A leucine on a loop of the ribosomal silencing factor RsfS, from Chloroflexota, was the landmark of this site, with the binder's hydrophobic side chains gathered around it. Beside that loop lay a sheet bearing both nonpolar and acidic residues, and a helical patch of leucines and aromatics.

The target sequence: MERLKETRLFKLEEAEYHLAGGVALDTLELARHIVETIADKKGENVLLLDIQNISILADYFVIGSTTSERQAKAIVAEIKQEMKQTFDVRPLHIEGEPDSGWVLMDYGDVVVHLLTQEMRDYYDLEDLWQDGRTVVRML

The starting design, a 67-residue minibinder: MFEEFFEQMAEEGVEDEAEILARFREWMRENGFSEKEARFLVEKLEKDPELREDFLEQIRERRRARQ

The predicted pose of the binder on its target:
């Protein structure tokens, strides 16, 4: 019966569900949804960086590797759909097409980098931004 | 990450917004950024007035400190 379901949800304490503070929560939550979206679409090597300590241009970078043009197109489309449905936000700018091997999506305080692994290795974005703080790393 | 650029603009007395952004694009290319990323970040500044104002304020703060 539904009573056991509510009891189990109650064991997921508020502290585990919610990060304290109000201001950074929405931005971090947005970034985490993008990470989850990329992972759900089988994107690889997903990295969420907190870059607030090194740049005023954004708060977080999400970097993910794509394995085909079709997958990249699906990931871009799903990110756009999820951000609109969950947060009522649209990207401010998208640079690059899914078949280009490197797409950047600007969500204001969150910037998304979707690259083929080959392009990611060549441009070495993780090293360029290495002083950022790793929040999530999914292989 | 961009401290050297901000100090350079302040020291040279560059105040024109368009010149500052053009100089930032060049600075990024000289400092390890790809042209694609440099163009993207400049366009981000161009399209977001609040971010652009915060960026320019970094330069103004350093100019005031030099006076």
């Amino acid at each position: 019966m539904e009573r056991l379901k509510e009891t189990r949800l109650f064991k997921l304490e508020e502290a585990e569900y919610h990060l304290a503070g109000g201001v950074a929560l929405d931005t971090l939550e947005l970034a985490r949804h993008i990470v989850e979206t990329i992972a759900d679409k089988k994107g690889e090597n997903v990295l969420l960086l907190d870059i607030q300590n090194i740049s005023i241009l954004a708060d977080y970078f999400v970097i993910g590797s794509t394995t085909s043009e079709r997958q990249a197109k699906a990931i871009v489309a799903e990110i756009k759909q999820e951000m609109k449905q969950t947060f009522d936000v649209r990207p401010l700018h998208i640079e690059g097409e899914p078949d280009s091997g490197w797409v950047l999506m600007d969500y204001g305080d969150v910037v998304v980098h979707l690259l083929t692994q080959e392009m990611r290795d060549y441009y070495d974005l993780e090293d360029l931004w290495q002083d950022g703080r790793t929040v999530v790393r999914m292989l | 990450m961009f401290e050297e650029f901000f100090e350079q603009m302040a020291e040279e007395g560059v105040e024109d917004e368009a010149e500052i952004l053009a100089r930032f694009r060049e600075w990024m290319r000289e400092n390890g950024f790809s042209e694609k990323e440099a163009r993207f970040l400049v366009e981000k500044l161009e399209k977001d007035p609040e971010l652009r104002e915060d960026f320019l304020e970094q330069i103004r703060e350093r100019r005031r400190a030099r006076q």

Every structure and every change in binding described here was computed, and none was measured.

The landmark, target Leu57, touched binder Phe2, Phe24, Leu41, Leu45 and Leu51. The binder's third helix lay across the target's sheet, and the loop leading into that helix met target Trp102, Tyr123, Leu128 and Trp129. Each mutant was made from the incumbent, the best design up to that point, and compared with it.

F2R made predicted binding far weaker. Binder Phe2, in the N-terminal loop, had rested against target Leu57, and with arginine there the complex could not be modelled reliably. A charged side chain was probably a poor partner for the leucine.

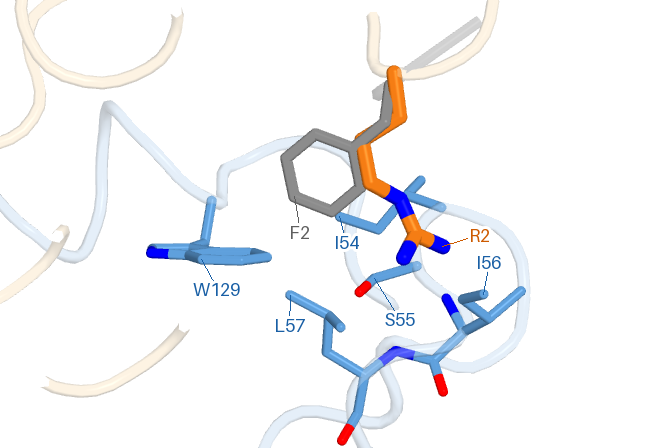
F2R is overlaid on the earlier pose, with the old side chain gray, the new one orange, and target Ile54, Ser55, Ile56, Leu57 and Trp129 blue. Only one of the repeated predictions is pictured each time, with dashes for its possible hydrogen bonds; the text counts only contacts that most of the models share.

F2I also gave a far poorer predicted binder, again without a dependable placement on the target. Isoleucine kept the position nonpolar, so charge alone could not account for both results. Together they suggested that the reach or flat shape of the phenylalanine ring mattered beside target Leu57.

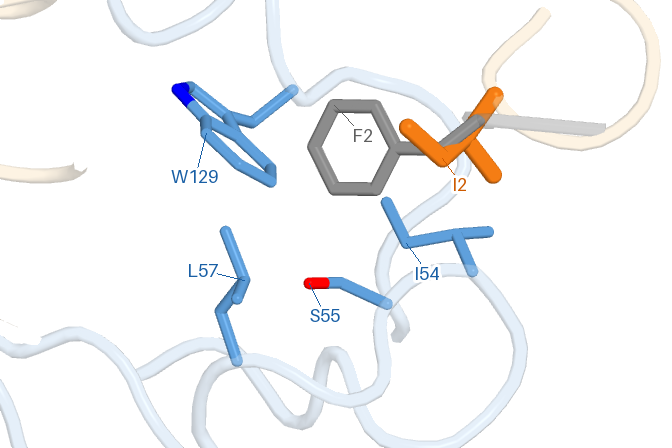
F2I is overlaid on the earlier pose near target Ile54, Ser55, Leu57 and Trp129.

L51V brought a large predicted loss. Leu51 had reached target Leu57 from the binder's fourth helix, whereas the mutant's binding mode was uncertain. Valine is shorter and less comfortable in a helix, and either property could have loosened the cluster.

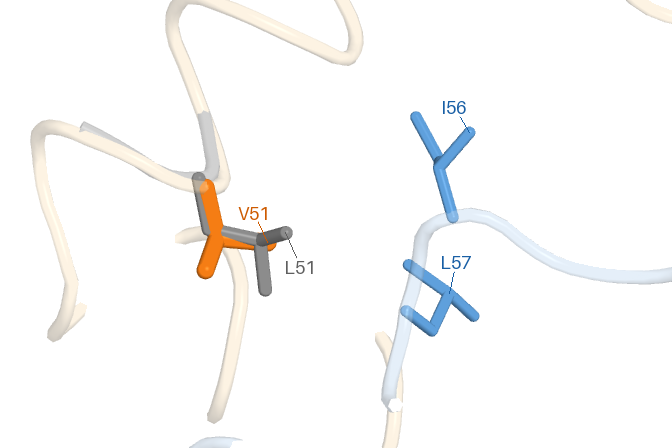
L51V is superimposed on the earlier pose beside target Ile56 and Leu57.

With K36T, predicted affinity was lower. Lys36, early in the binder's third helix, had lain along target Glu95, Trp102 and Leu104 and hydrogen-bonded to the Trp102 backbone. Threonine only grazed Glu95 and Leu104, apparently too short to do either job. New packing between binder Arg39 and target Glu95 did not make up the difference.

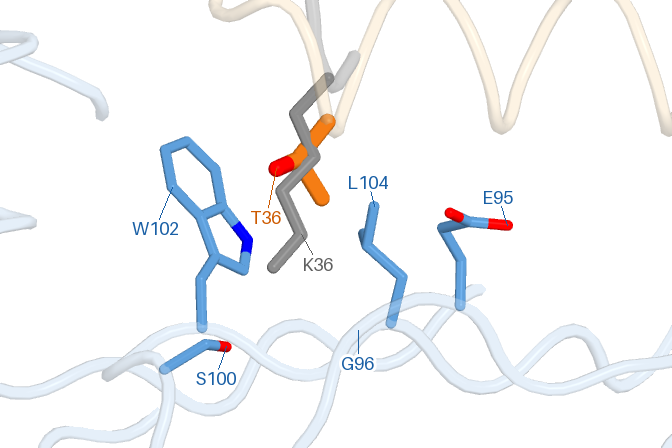
K36T is shown with target Glu95, Gly96, Ser100, Trp102 and Leu104.

The modelled interface deteriorated sharply with F40R. From the middle of the binder's third helix, Phe40 had covered target His93, Glu95, Leu104, Asp106 and Val111. The arginine mutant found no convincing position. Despite the nearby acids, the nonpolar floor formed by Leu104 and Val111 seemed to call for a ring rather than a charge.

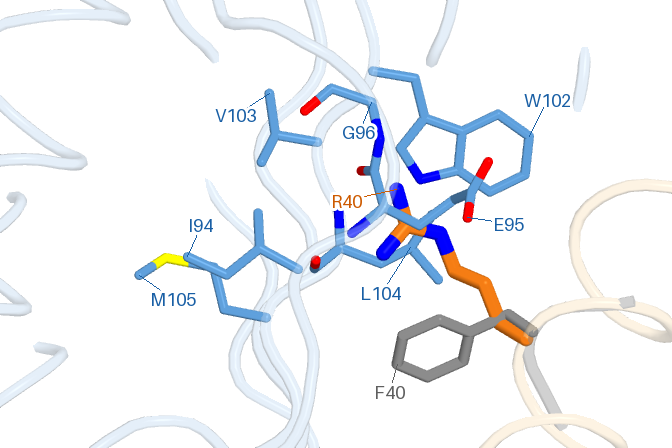
F40R is overlaid on the earlier pose, with target residues including Glu95, Trp102 and Leu104.

L41V left predicted affinity far lower. Leu41, on the binder's third helix, had been another partner of target Leu57, and no trustworthy complex emerged once it was shortened. As at binder position 51, valine may have fallen short of the target or disturbed its own helix.

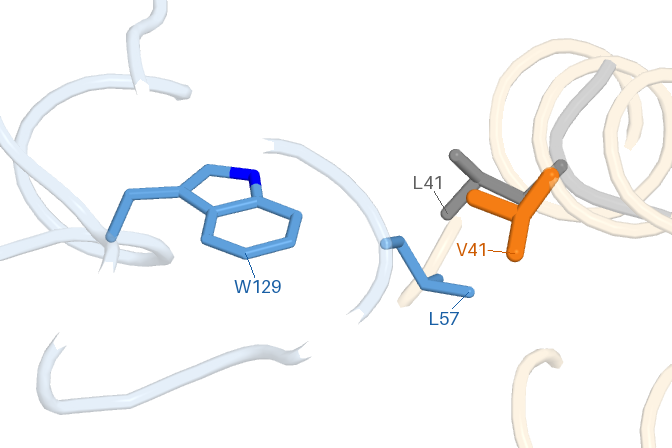
L41V is superimposed on the earlier pose near target Leu57 and Trp129.

S34P produced a large predicted gain and became the incumbent. Ser34, in the loop just before the binder's third helix, had touched target Trp102 and Tyr123. Proline kept both and added target Leu125. Binder Glu37 also came to rest against target His113, and binder Leu41 against target Trp129. The nonpolar ring plausibly suited this aromatic and aliphatic patch better than a hydroxyl did, and its restricted backbone may have helped seat the helix. All later mutants were made from a design carrying Pro34.

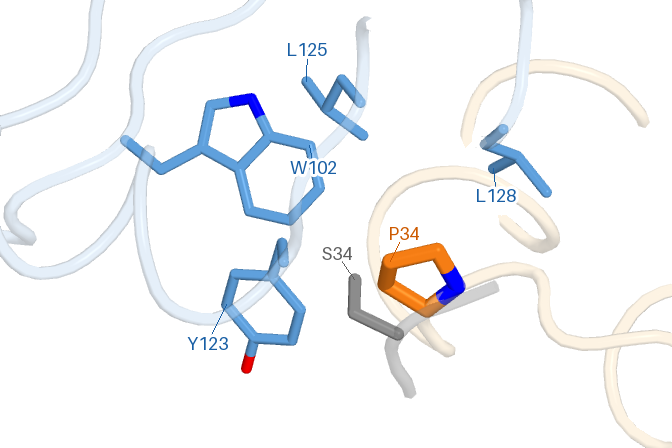
S34P is shown with target Trp102, Tyr123, Leu125 and Leu128.

F40R, repeated on the new incumbent, again made predicted binding far weaker. The phenylalanine's broad contact with the target's sheet gave way to a complex too uncertain to interpret. Whatever binder Pro34 contributed, it did not make arginine tolerable here.

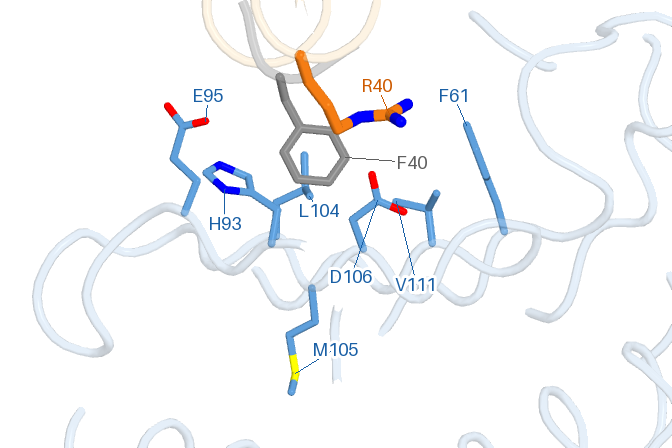
F40R appears among target Phe61, His93, Glu95, Leu104, Met105, Asp106 and Val111.

F40D was a far poorer predicted binder as well, and could not be placed with any assurance. Aspartate would cover little of target Leu104 and Val111, and would bring a negative charge close to target Glu95 and Asp106. Since both charges fared badly, loss of the large hydrophobic ring was the likeliest common cause.

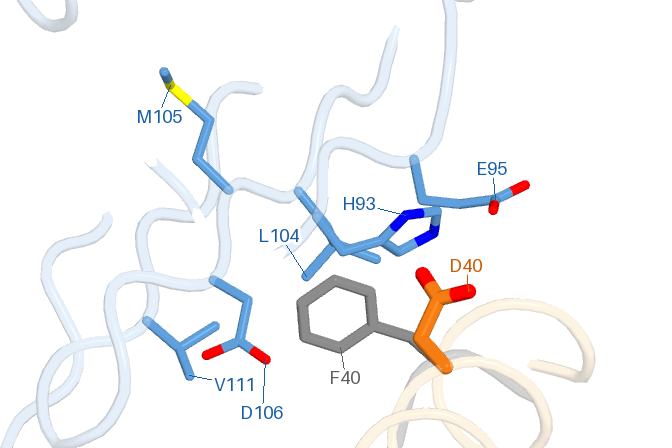
F40D is overlaid on the earlier pose with target His93, Glu95, Leu104, Met105, Asp106 and Val111.

D54V lowered predicted affinity. Asp54, on the binder's fourth helix, had only brushed target Ile56, and valine did the same, so the added hydrophobicity bought no real packing. Elsewhere, binder Lys47 lost its hydrogen bond to target His93, which hinted at an indirect effect on how the binder sat.

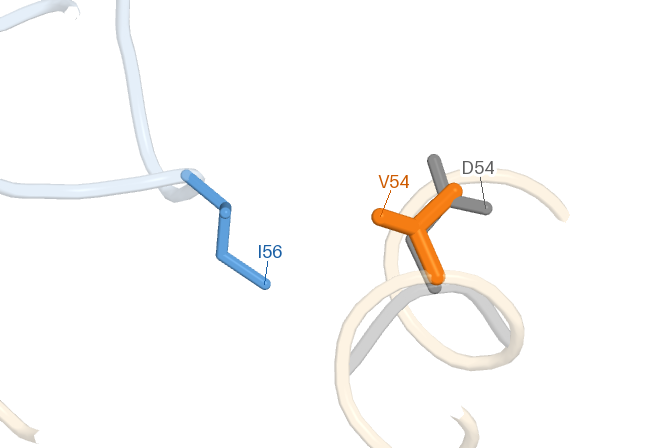
D54V is shown beside target Ile56.

E50G left predicted binding about the same, and the incumbent stayed. Neither glutamate nor glycine made lasting contact with the target from this point on the binder's fourth helix. Any cost of glycine's flexibility did not show in the outcome.

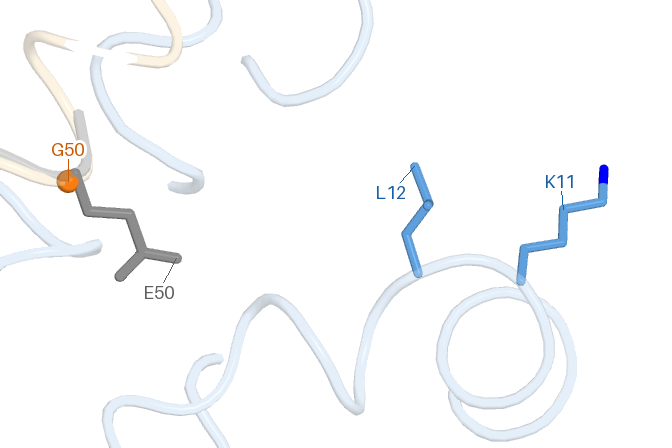
E50G is drawn with target Lys11 and Leu12.

P34D caused a large predicted loss. Binder Pro34 had nestled against target Trp102, Tyr123 and Leu125, while the aspartate mutant had no well-defined bound arrangement. The order of proline, then serine, then aspartate fitted the idea that this patch favors a nonpolar partner and resists burying a charge.

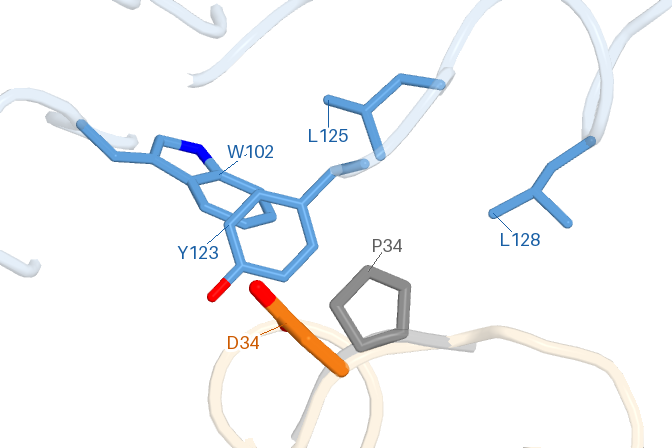
P34D appears with target Trp102, Tyr123, Leu125 and Leu128.

Predicted binding was weaker with K36F. Phenylalanine preserved the lysine's packing against target Glu95, Trp102 and Leu104 and even added Gly96, but the hydrogen bond to the Trp102 backbone disappeared. Threonine had lost that bond too, which suggested that lysine's value lay in pairing a long aliphatic stem with a donor at its tip.

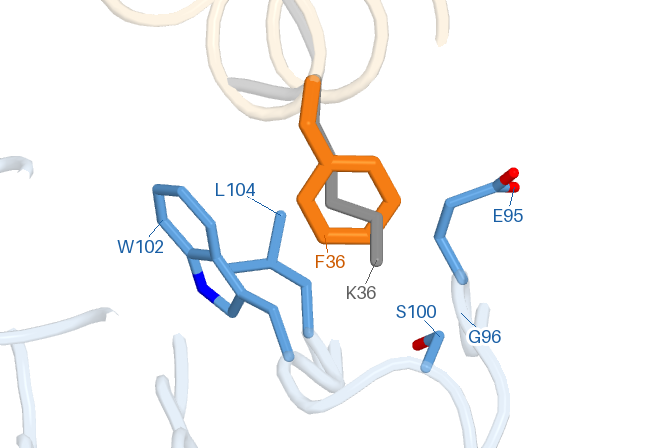
K36F is shown with target Glu95, Gly96, Ser100, Trp102 and Leu104.

E43D made no appreciable difference to predicted affinity and was not kept. Glu43, on the binder's third helix, had leaned on target His93 while sitting near the like charge of target Glu95. The shorter aspartate scarcely reached His93 and no longer crowded Glu95, so lost packing and eased repulsion may have cancelled.

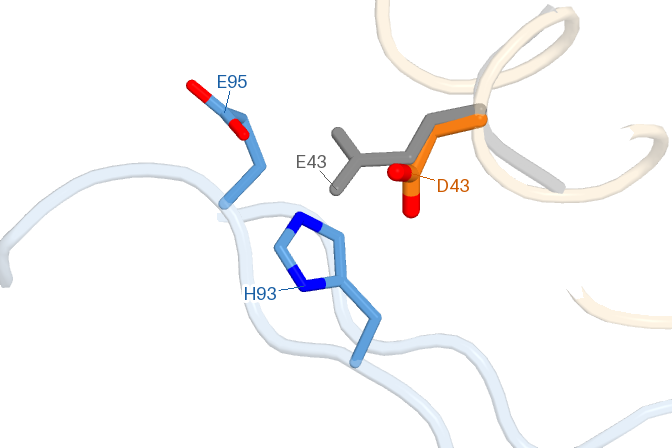
E43D is drawn beside target His93 and Glu95.

With M1H, the modelled interface deteriorated greatly. Binder Met1 had lain against target Ile54 and Trp129 and formed a backbone-to-backbone hydrogen bond with Ile54, but histidine held no persistent contact. Binder Lys47 also lost its bond to target His93, although binder Lys44 gained one to the backbone of target Leu57. The flexible, nonpolar methionine appeared to pin the N-terminus down in a way histidine could not.

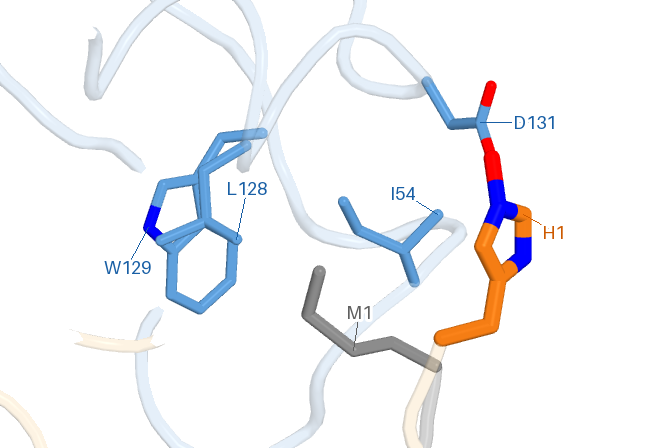
M1H is shown with target Ile54, Leu128, Trp129 and Asp131.

After E50R, predicted binding was essentially unchanged, and so was the incumbent. Arginine, like the glutamate it replaced, formed no stable interaction with the target. Binder position 50 had now tolerated both side-chain removal and charge reversal, as would be expected outside the interface.

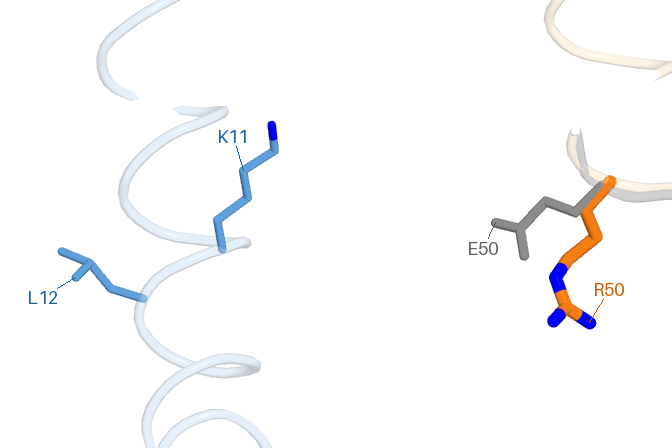
E50R is drawn with target Lys11 and Leu12.

D54N made predicted affinity far lower. Asparagine skimmed target Ile56 just as aspartate had, yet binder Phe40 lost contact with target Glu95, and the bond from binder Lys47 to target His93 vanished again. Both replacements at this position removed a negative charge, which may have mattered, but the local contacts did not explain so large an effect.

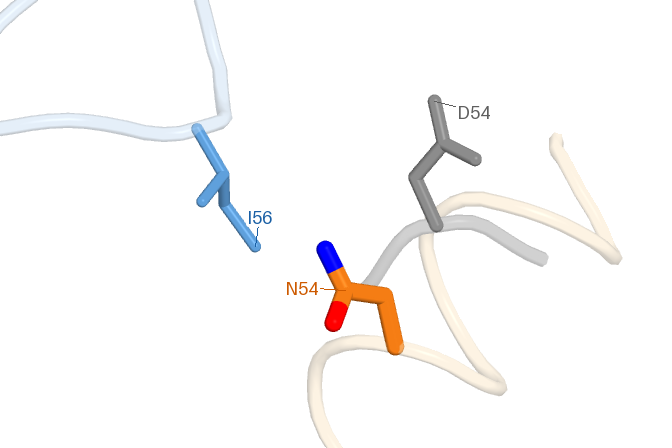
D54N is shown beside target Ile56.

M1Y gave a far poorer predicted binder. Tyrosine still met target Ile54 and Trp129, and it added contact with target Asp131 and a hydrogen bond to the backbone of target Leu128. However, the main-chain bond to Ile54 was gone, as it had been with histidine. That pairing may have been worth more than the new contacts, with methionine fitting in a way that allowed it.

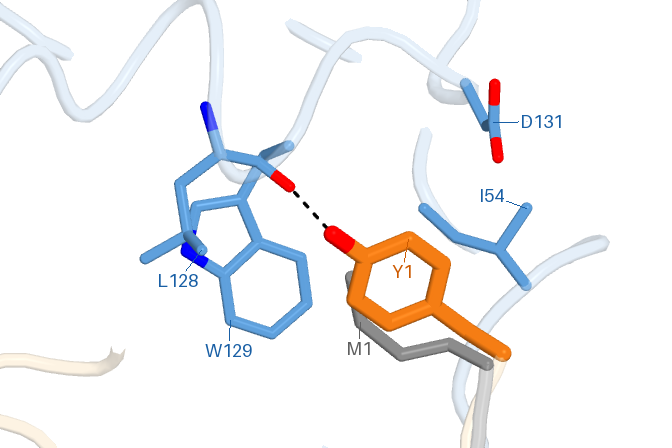
M1Y appears with target Ile54, Leu128, Trp129 and Asp131.

K47R strengthened predicted binding and was carried forward. Lys47, at the end of the binder's third helix, had offered a hydrogen bond to target His93. Arginine instead packed against His93 and target Asp106 and formed a salt bridge with the latter. Its longer reach and flat, charged guanidinium group probably let it engage the ring and the acid together.

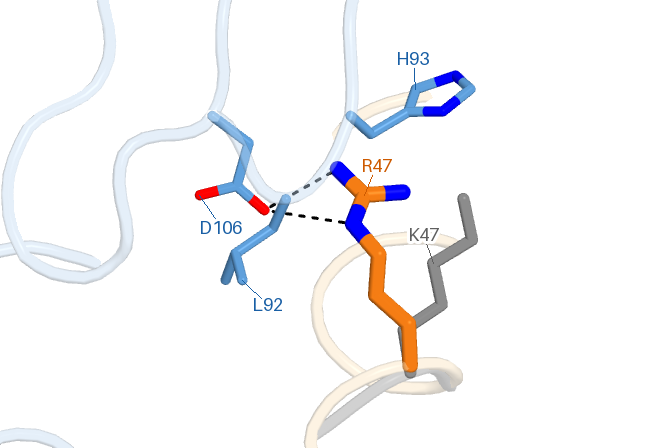
K47R is shown with target Leu92, His93 and Asp106.

The best design overall was S34P+K47R, a far better predicted binder than the start, with a confidently modelled interface.

Its sequence: MFEEFFEQMAEEGVEDEAEILARFREWMRENGFPEKEARFLVEKLERDPELREDFLEQIRERRRARQ

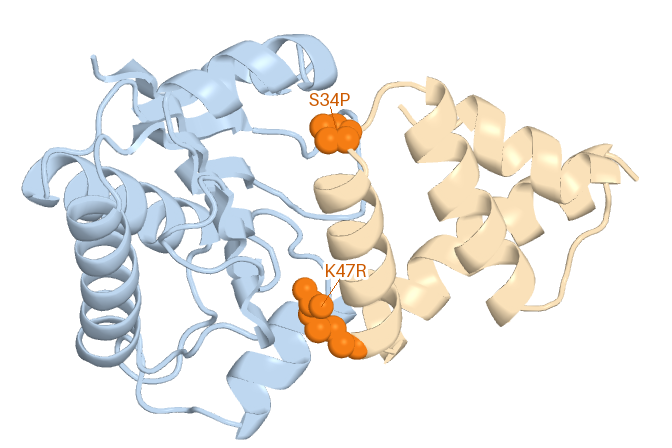
The whole final complex is shown with the target pale blue, the binder pale orange, and the side chains changed by S34P+K47R as orange spheres.

Taken together, the predictions favored full-sized hydrophobic side chains around target Leu57, namely phenylalanine at binder position 2 and leucines at 41 and 51. Binder Phe24, Leu45 and Phe55 completed that cluster but were never varied. Methionine was preferred at binder position 1, where the backbone paired with target Ile54. Proline did best at binder position 34, against target Trp102, Tyr123 and Leu125.

Over the target's sheet, the models favored an aromatic ring at binder position 40 flanked by long, basic side chains. Binder Lys36 reached the backbone of target Trp102, and binder Arg47 joined the untested Lys44 in pairing with target Asp106. Binder position 50 looked free to vary and position 43 accepted either acid, whereas binder Asp54 was best left alone despite its marginal contact. The predictions argued against a charge at binder positions 2, 34 or 40, against smaller branched residues around target Leu57, and against trading a hydrogen bond to the backbone of target Ile54 or Trp102 for extra aromatic bulk.